The target is a metal-binding protein from Caldisphaera, possibly just one domain of it.

Target sequence: MSKESIEKIVFPEIHAVTYKPKSECEFFSVIEKEGSYYAKCKFLDSMITKSKISKCEKDYKTCPYRKLGLKTLENQ

The binder is a 115-residue nanobody, with both chains numbered sequentially rather than by an antibody scheme.

Starting design: EVQLVESGGGLVQTGDSLRLSCAASGSAVNKYTLAWFRQAPGKQRELVARVTAYGATTYADFAKVRFTISRDTAKQTVYLQMSSLRPEDTAVYYCAVEEDFYRYWGQGTQVTVSS

The two are predicted to dock like this:
Amino acid sequence: MSKESIEKIVFPEIHAVTYKPKSECEFFSVIEKEGSYYAKCKFLDSMITKSKISKCEKDYKTCPYRKLGLKTLENQ
Amino acid sequence: EVQLVESGGGLVQTGDSLRLSCAASGSAVNKYTLAWFRQAPGKQRELVARVTAYGATTYADFAKVRFTISRDTAKQTVYLQMSSLRPEDTAVYYCAVEEDFYRYWGQGTQVTVSS
Repeated sequence: MSKESIEKIVFPEIHAVTYKPKSECEFFSVIEKEGSYYAKCKFLDSMITKSKISKCEKDYKTCPYRKLGLKTLENQ
Repeated sequence: EVQLVESGGGLVQTGDSLRLSCAASGSAVNKYTLAWFRQAPGKQRELVARVTAYGATTYADFAKVRFTISRDTAKQTVYLQMSSLRPEDTAVYYCAVEEDFYRYWGQGTQVTVSS
């Protein structure tokens, strides 16, 4: 593939952490790459920035995207 | 490997509507996030609309009222319905698929809106 057909969308300085984050949110997941961890919201299909990971760890019950995602699973 | 083929571009008049299609190989529409971006001459490529496998949508501010992204999983196709087109919407429109760390682009389809 040419360079014009591929774009990097995740940046370690913004997204990577050195600890493995955990959350009870049903849409929270973690990817390990090259010794770092990346938290991901599966509903939005995007990596969570470092500054917002703790919100998913501690305050997930108030997340509007979790509420929408749970509705999506109900309708399956 | 996911393949993306855009279609539906063309020359239209201000105020017209146009629907773009992005055919995706395999079951990509069920598995991955698909998006429309656009790039006007001399400008950076910018998000128009994005839809995740869960159906979550994101729109750029300019697109929120006039454009709609949708999926047809049976046809493995993602659409961009564009309404009330303006000369400022003239651009190459790209379909893209996102896989964790990377976004992969289609070849693009030209939309030209004349005044």

The site includes a strand and adjoining loop residues from target S5 to V10, a patch around I31, Y38 and K40, and a stretch from K42 to M47 near helical Y65 and L68. The nanobody's CDR3 loop meets the first two regions, while CDR1 and CDR2 face the third. All structures and binding changes here are computed, not measured in a laboratory. Each round makes replacements in the baseline, the best design so far.

What happens when the binder's CDR3 takes Y102→W and R103→L? Prediction: computed binding goes down. Y102 lies against target I6 and K8, while R103 touches I9 and holds E7 through a salt bridge and backbone hydrogen bonding. W102 instead meets S5 and L103 meets I6, suggesting that the loop slips along the strand.

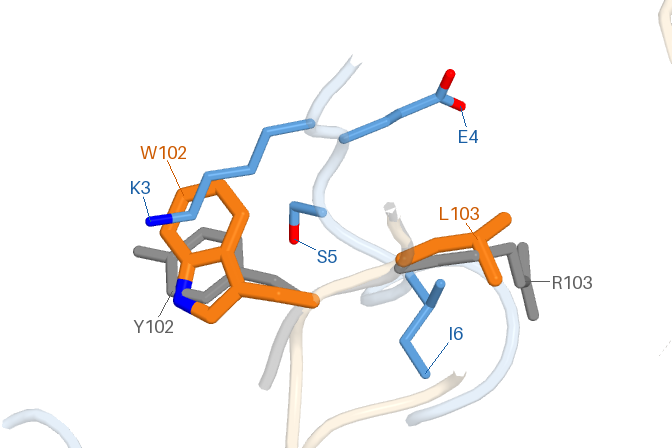
Y102→W and R103→L near target S5 and I6, with the old binder laid onto the new pose; old side chains are gray, new ones orange and target residues blue. Only one of the repeated predictions is pictured each time, with dashes for its possible hydrogen bonds; only those that persist from model to model count as bonds in the text.

How does T33→A in CDR1 fare? Prediction: it binds better and becomes the baseline. Alanine gives up threonine's hydrogen bond to target D45 but still rests against that residue, and binder D100 gains contact with target M47. A smaller side chain may let the surfaces settle together more comfortably.

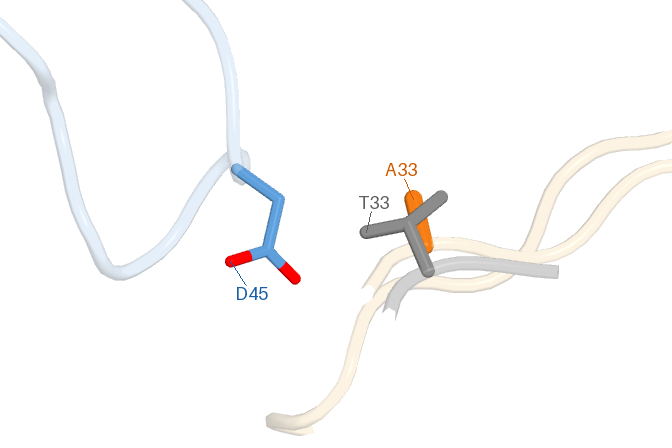
T33→A beside target D45.

What follows from F101→G with Y104→L in CDR3? Prediction: a large loss. In the baseline, F101 nestles among target V10, I31, K33, Y38 and M47, and Y104 touches I6. The variant has no reliable modelled placement. Glycine removes a ring and loosens the backbone, a plausible cause, though the replacements are not separated here.

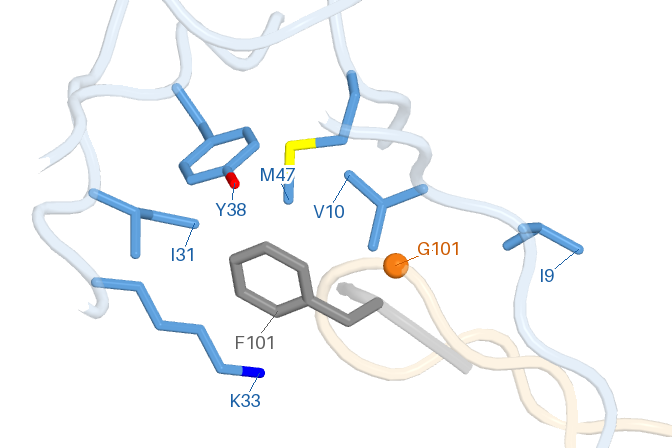
F101→G with target I9, V10, I31, K33, Y38 and M47.

And R50→F in CDR2? Prediction: affinity decreases sharply. Arginine hydrogen-bonds to the backbone of target L44 and D45, whereas phenylalanine finds no lasting contact, and binder E98 also loses target I9. Exposed backbone carbonyls favor a hydrogen-bond donor, which the ring probably cannot stand in for.

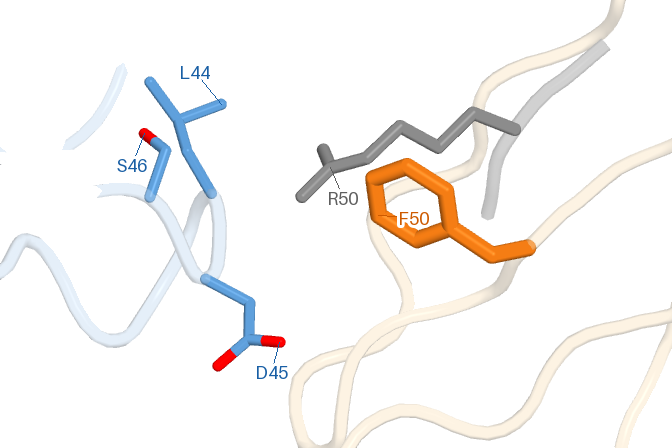
R50→F near target L44, D45 and S46.

What does F101→L do by itself? Prediction: it binds much worse. Leucine keeps the same target neighbors and the backbone bond to I9. Elsewhere, binder Y102 gains a hydrogen bond to target K33 and D100 loses M47. These contacts hardly explain so large a drop, but a flat ring may fill the space better than a branched chain.

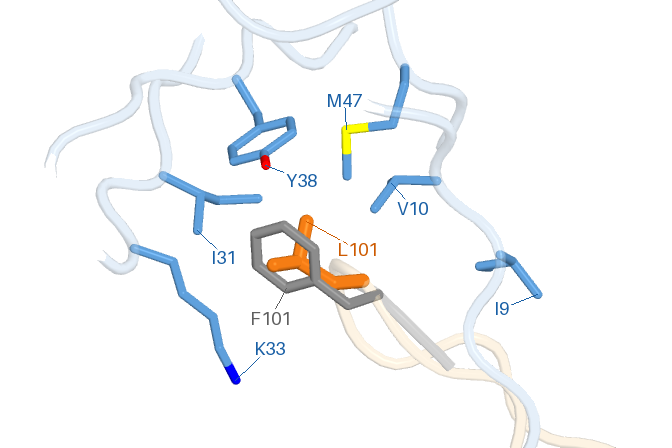
F101→L among target V10, I31, K33, Y38 and M47.

Suppose Y54→L in CDR2 comes with E98→R in CDR3? Prediction: the pair is strongly deleterious. The baseline's Y54 lies against target F27, K42 and F43, and E98 touches I9. No dependable complex emerges for the variant, so the lost ring and the reversed charge both remain suspects.

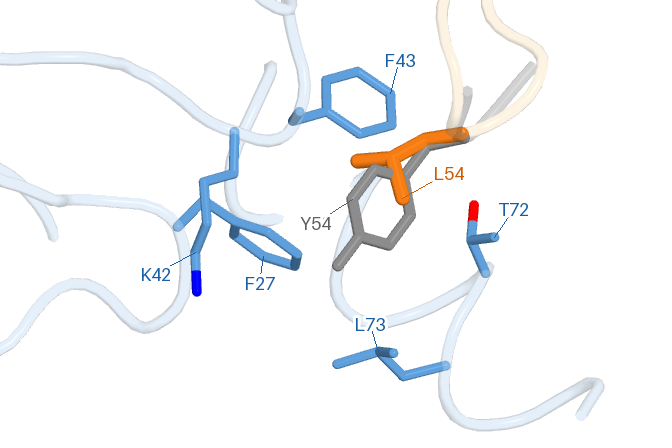
Y54→L near target F27, K42 and F43, with the variant laid onto the earlier pose.

Where do Y54→Q and Y102→D lead? Prediction: computed binding falls. Glutamine retains target F27 but loses K42 and F43, while aspartate retains I6 but loses K8. Both polar side chains offer less flat surface than tyrosine, and either could account for the decline.

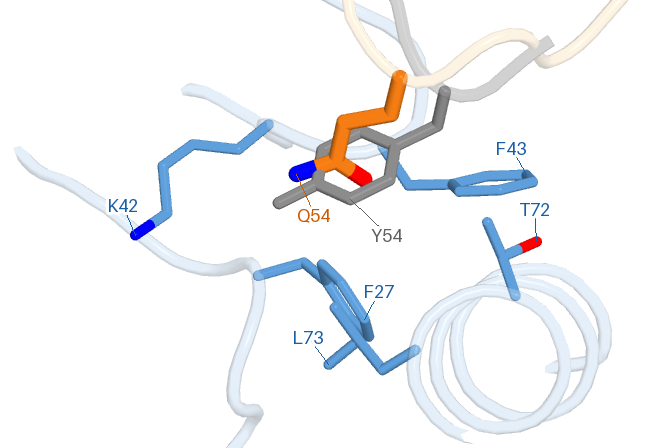
Y54→Q near target F27, K42 and F43.

What about A33→K together with Y102→E? Prediction: a steep loss. Lysine adds hydrogen bonds with target D45 and S46 to alanine's simple contact, but binder R50 loses its bonds to the L44 and D45 backbone. E102 keeps I6 without K8. The long lysine may displace R50, so new hydrogen bonds need not be a net benefit.

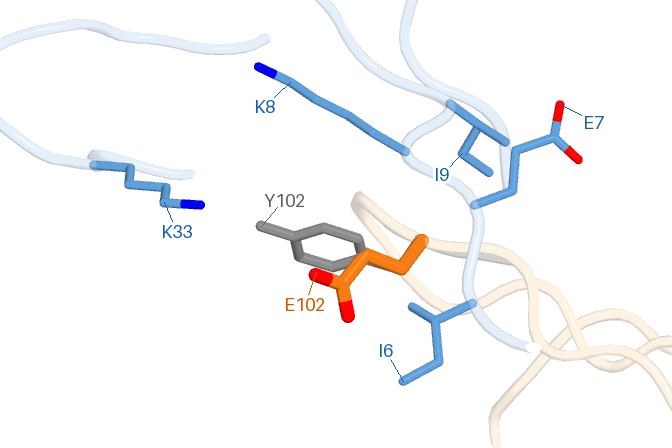
Y102→E beside target I6 and K8.

How does CDR2 respond to T52→F and A56→I? Prediction: affinity decreases. T52 hydrogen-bonds to the backbone of target F43 and touches L44 and D45; phenylalanine keeps only L44, and R50's backbone bonds disappear too. Isoleucine adds target L68 to alanine's contact with F43, but any benefit seems outweighed by the disrupted polar network.

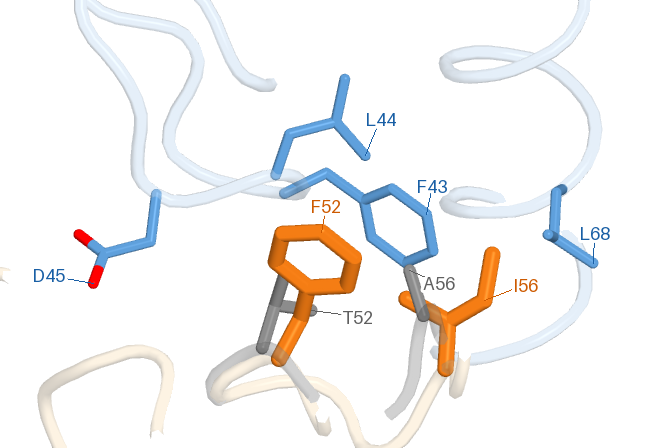
T52→F and A56→I with target F43, L44, D45 and L68.

What is the effect of Y102→T alone? Prediction: computed binding goes down. Threonine still touches target I6 but no longer reaches K8. Tyrosine's ring probably supplies a broad surface for the hydrocarbon part of that lysine, a contact also missing with tryptophan, aspartate and glutamate.

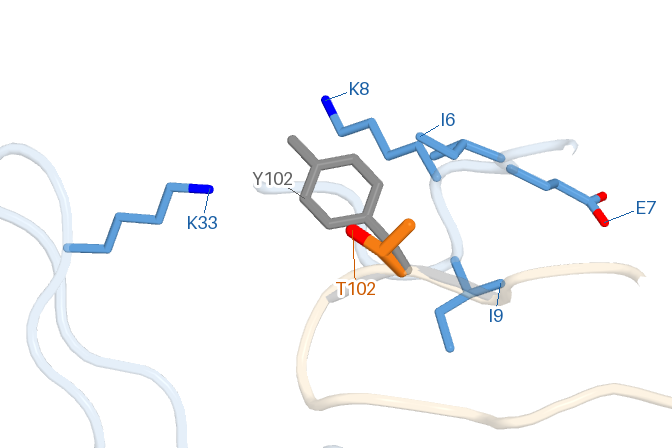
Y102→T beside target I6 and K8.

How does F101→A compare with the baseline? Prediction: it binds far worse. The backbone bond to target I9 and the contact with V10 survive, but I31, K33, Y38 and M47 are out of reach. Binder D100 also loses I31 and M47, suggesting that the ring both fills this patch and steadies its neighbor.

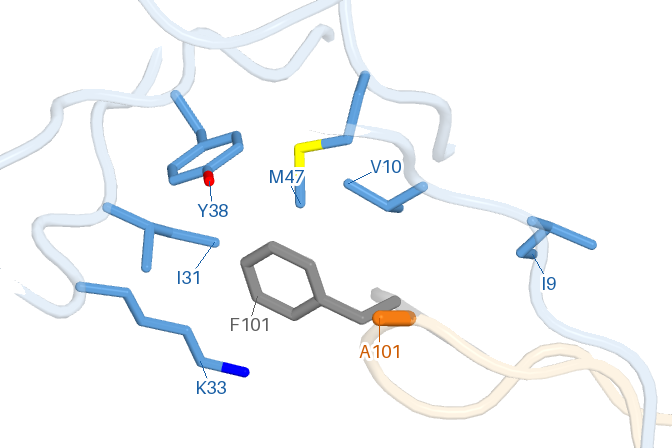
F101→A with target V10, I31, K33, Y38 and M47.

What comes of Y32→A in CDR1 with Y102→I? Prediction: a large loss. Binder position 32 only grazes target D45 before and after, while isoleucine keeps I6 and loses K8. That resembles the threonine variant, so the contacts leave the greater size of this drop unexplained.

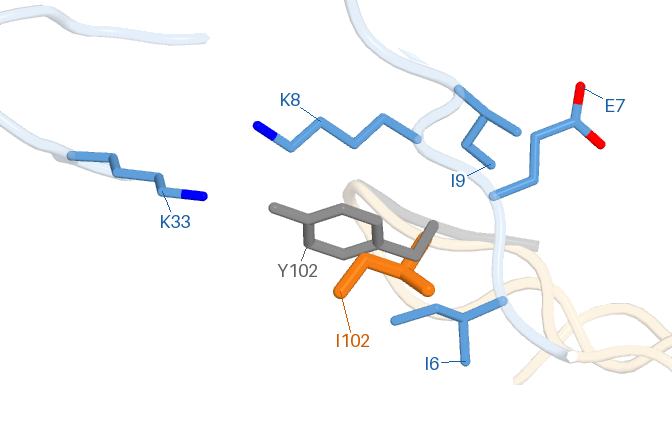
Y102→I beside target I6 and K8.

What if F101→L is paired with Y104→M? Prediction: affinity decreases greatly. Leucine again keeps phenylalanine's neighbors while binder D100 loses target M47, and position 104 trades target I6 for M1. Since F101→L alone already brings a large predicted loss, this round says little about methionine.

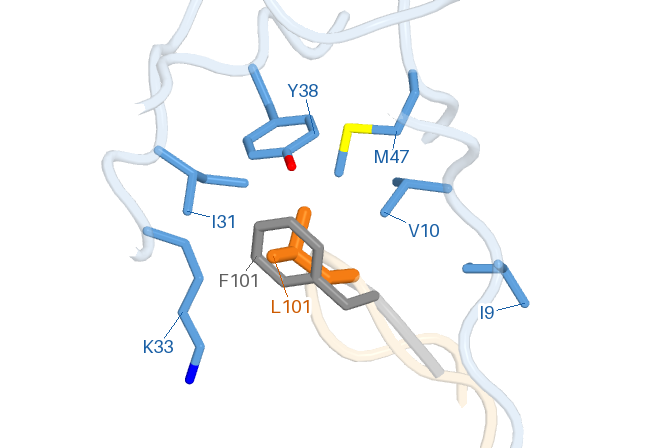
F101→L surrounded by target V10, I31, K33, Y38 and M47.

How do Y54→E and D100→M fare together? Prediction: they are strongly deleterious. The replacements remove the ring against target F27, K42 and F43, and the aspartate that forms a salt bridge with K40 and touches I31 and M47. The variant cannot be placed with confidence, and either change could be responsible.

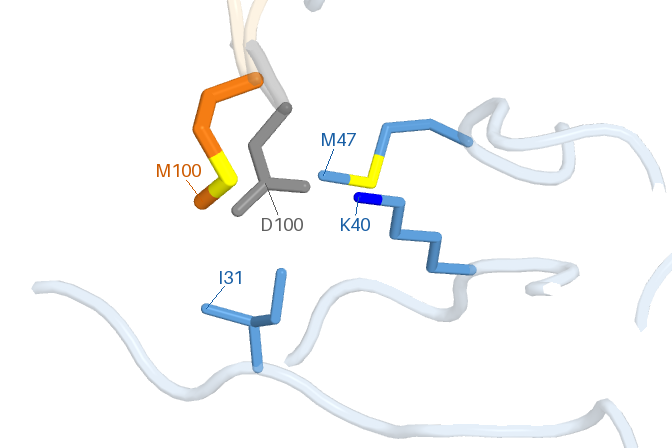
D100→M near target I31, K40 and M47.

And Y32→F with R50→Y? Prediction: computed binding drops steeply. Y32 has only a marginal contact with target D45, whereas R50 bonds to the L44 and D45 backbone. No trustworthy arrangement is found for the variant. The result echoes R50→F, hinting that a ring is a poor substitute for arginine even when it carries a hydroxyl.

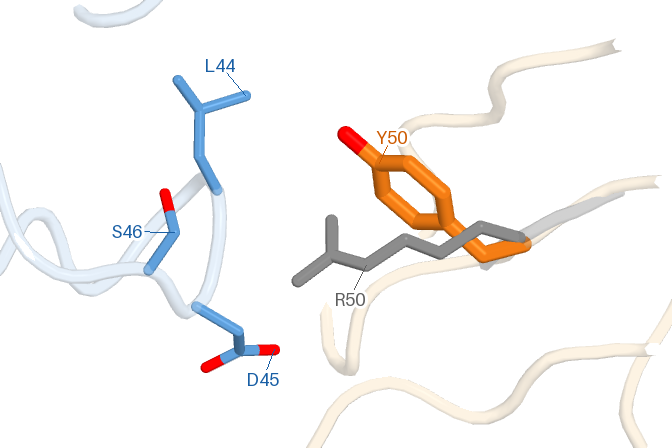
R50→Y near target L44, D45 and S46, with the variant laid onto the earlier pose.

What do Y32→N and A56→F bring? Prediction: a gain, and both join T33→A in the baseline. Asparagine, like tyrosine, only brushes target D45. Where alanine touches just F43, phenylalanine also reaches L44, Y65 and L68. Covering this hydrophobic patch with T52 left in place is a likely explanation, although neither replacement is tested alone.

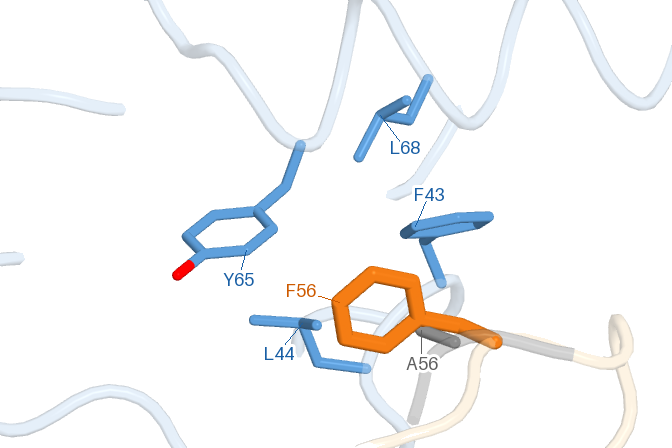
A56→F with target F43, L44, Y65 and L68.

How does this baseline take T52→Y and Y102→D? Prediction: the variant binds much worse. It replaces the threonine bonded to target F43's backbone and the ring lying on I6 and K8. Its position on the target is too uncertain to read new contacts or apportion the loss.

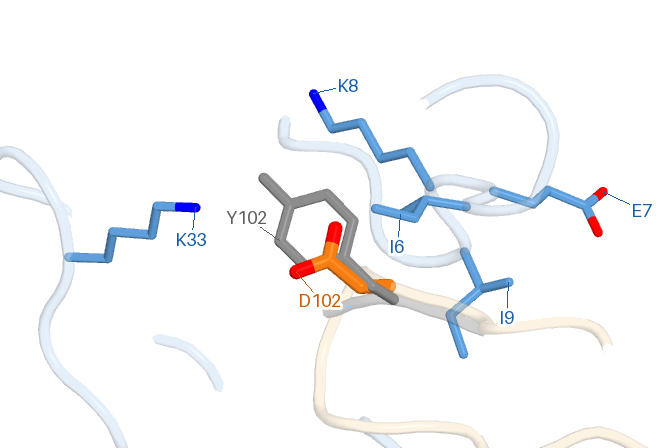
Y102→D near target I6 and K8, with the variant laid onto the earlier pose.

What does T52→Y do on its own? Prediction: a large loss. Tyrosine touches target L44 but loses D45 and the bond to F43. Binder N32 gains a hydrogen bond to D45, yet R50 loses its bonds to L44 and D45, and binder A53 loses its backbone bond to D45. As with phenylalanine, a bulky ring here appears to pry the network apart.

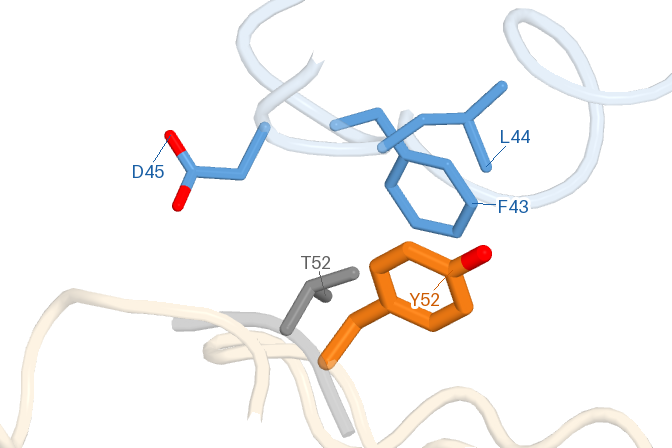
T52→Y beside target F43, L44 and D45.

What happens with D100→F in CDR3? Prediction: affinity decreases. Phenylalanine keeps target I31 but gives up M47 and the salt bridge to K40. Binder A53 also loses its bond to D45, and F56 loses L68. Despite the hydrophobic neighbors, this position seems better served by a small acid that pairs with the lysine.

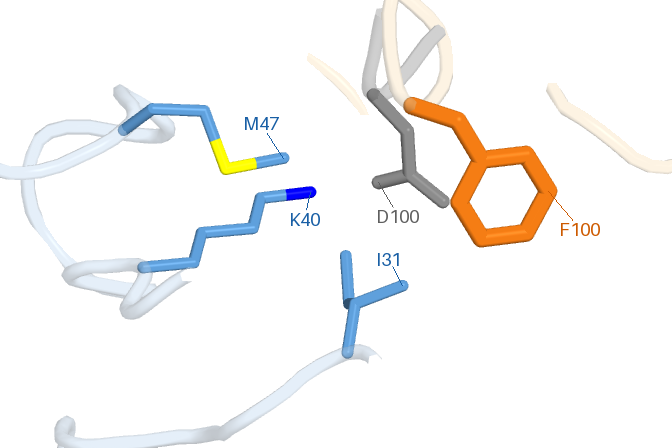
D100→F near target I31, K40 and M47.

The best design overall carries Y32→N, T33→A and A56→F. It is predicted to bind far better than the starting design, with a confidently modelled interface.

Final design: EVQLVESGGGLVQTGDSLRLSCAASGSAVNKNALAWFRQAPGKQRELVARVTAYGFTTYADFAKVRFTISRDTAKQTVYLQMSSLRPEDTAVYYCAVEEDFYRYWGQGTQVTVSS

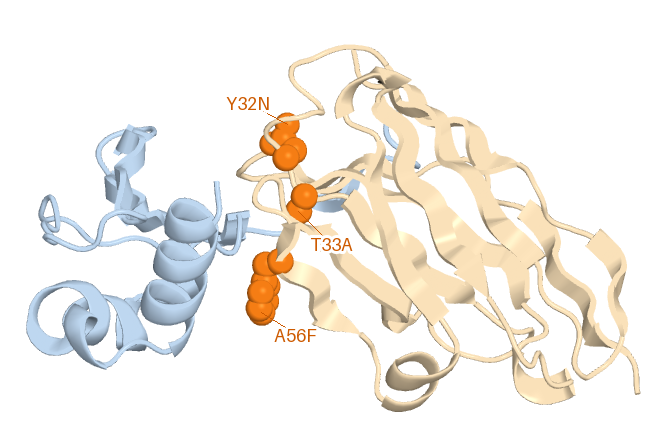
The whole final complex, with the target pale blue, the binder pale orange and side chains that differ from the start shown as orange spheres.

Against this target, the predictions favor a CDR3 that pairs its backbone with target S5, E7 and I9 through binder W105, R103 and F101. They favor phenylalanine at 101 among target V10, I31, K33 and Y38, tyrosine at 102 across I6 and K8, and aspartate at 100 opposite K40. Arginine at 103 suits target E7, though it is only replaced alongside another residue.

Around target F43 to D45, the predictions favor arginine at binder 50 and a small hydroxyl-bearing threonine at 52 to bond with the backbone, with a compact alanine at 33. Rings appear to suit binder 54, against target F27, K42 and F43, and 56, reaching Y65 and L68, though both are judged from paired replacements. The changes to avoid are smaller side chains at 101 or 102, loss of the acid at 100, rings at 50 or 52, and probably a long side chain at 33 that crowds R50.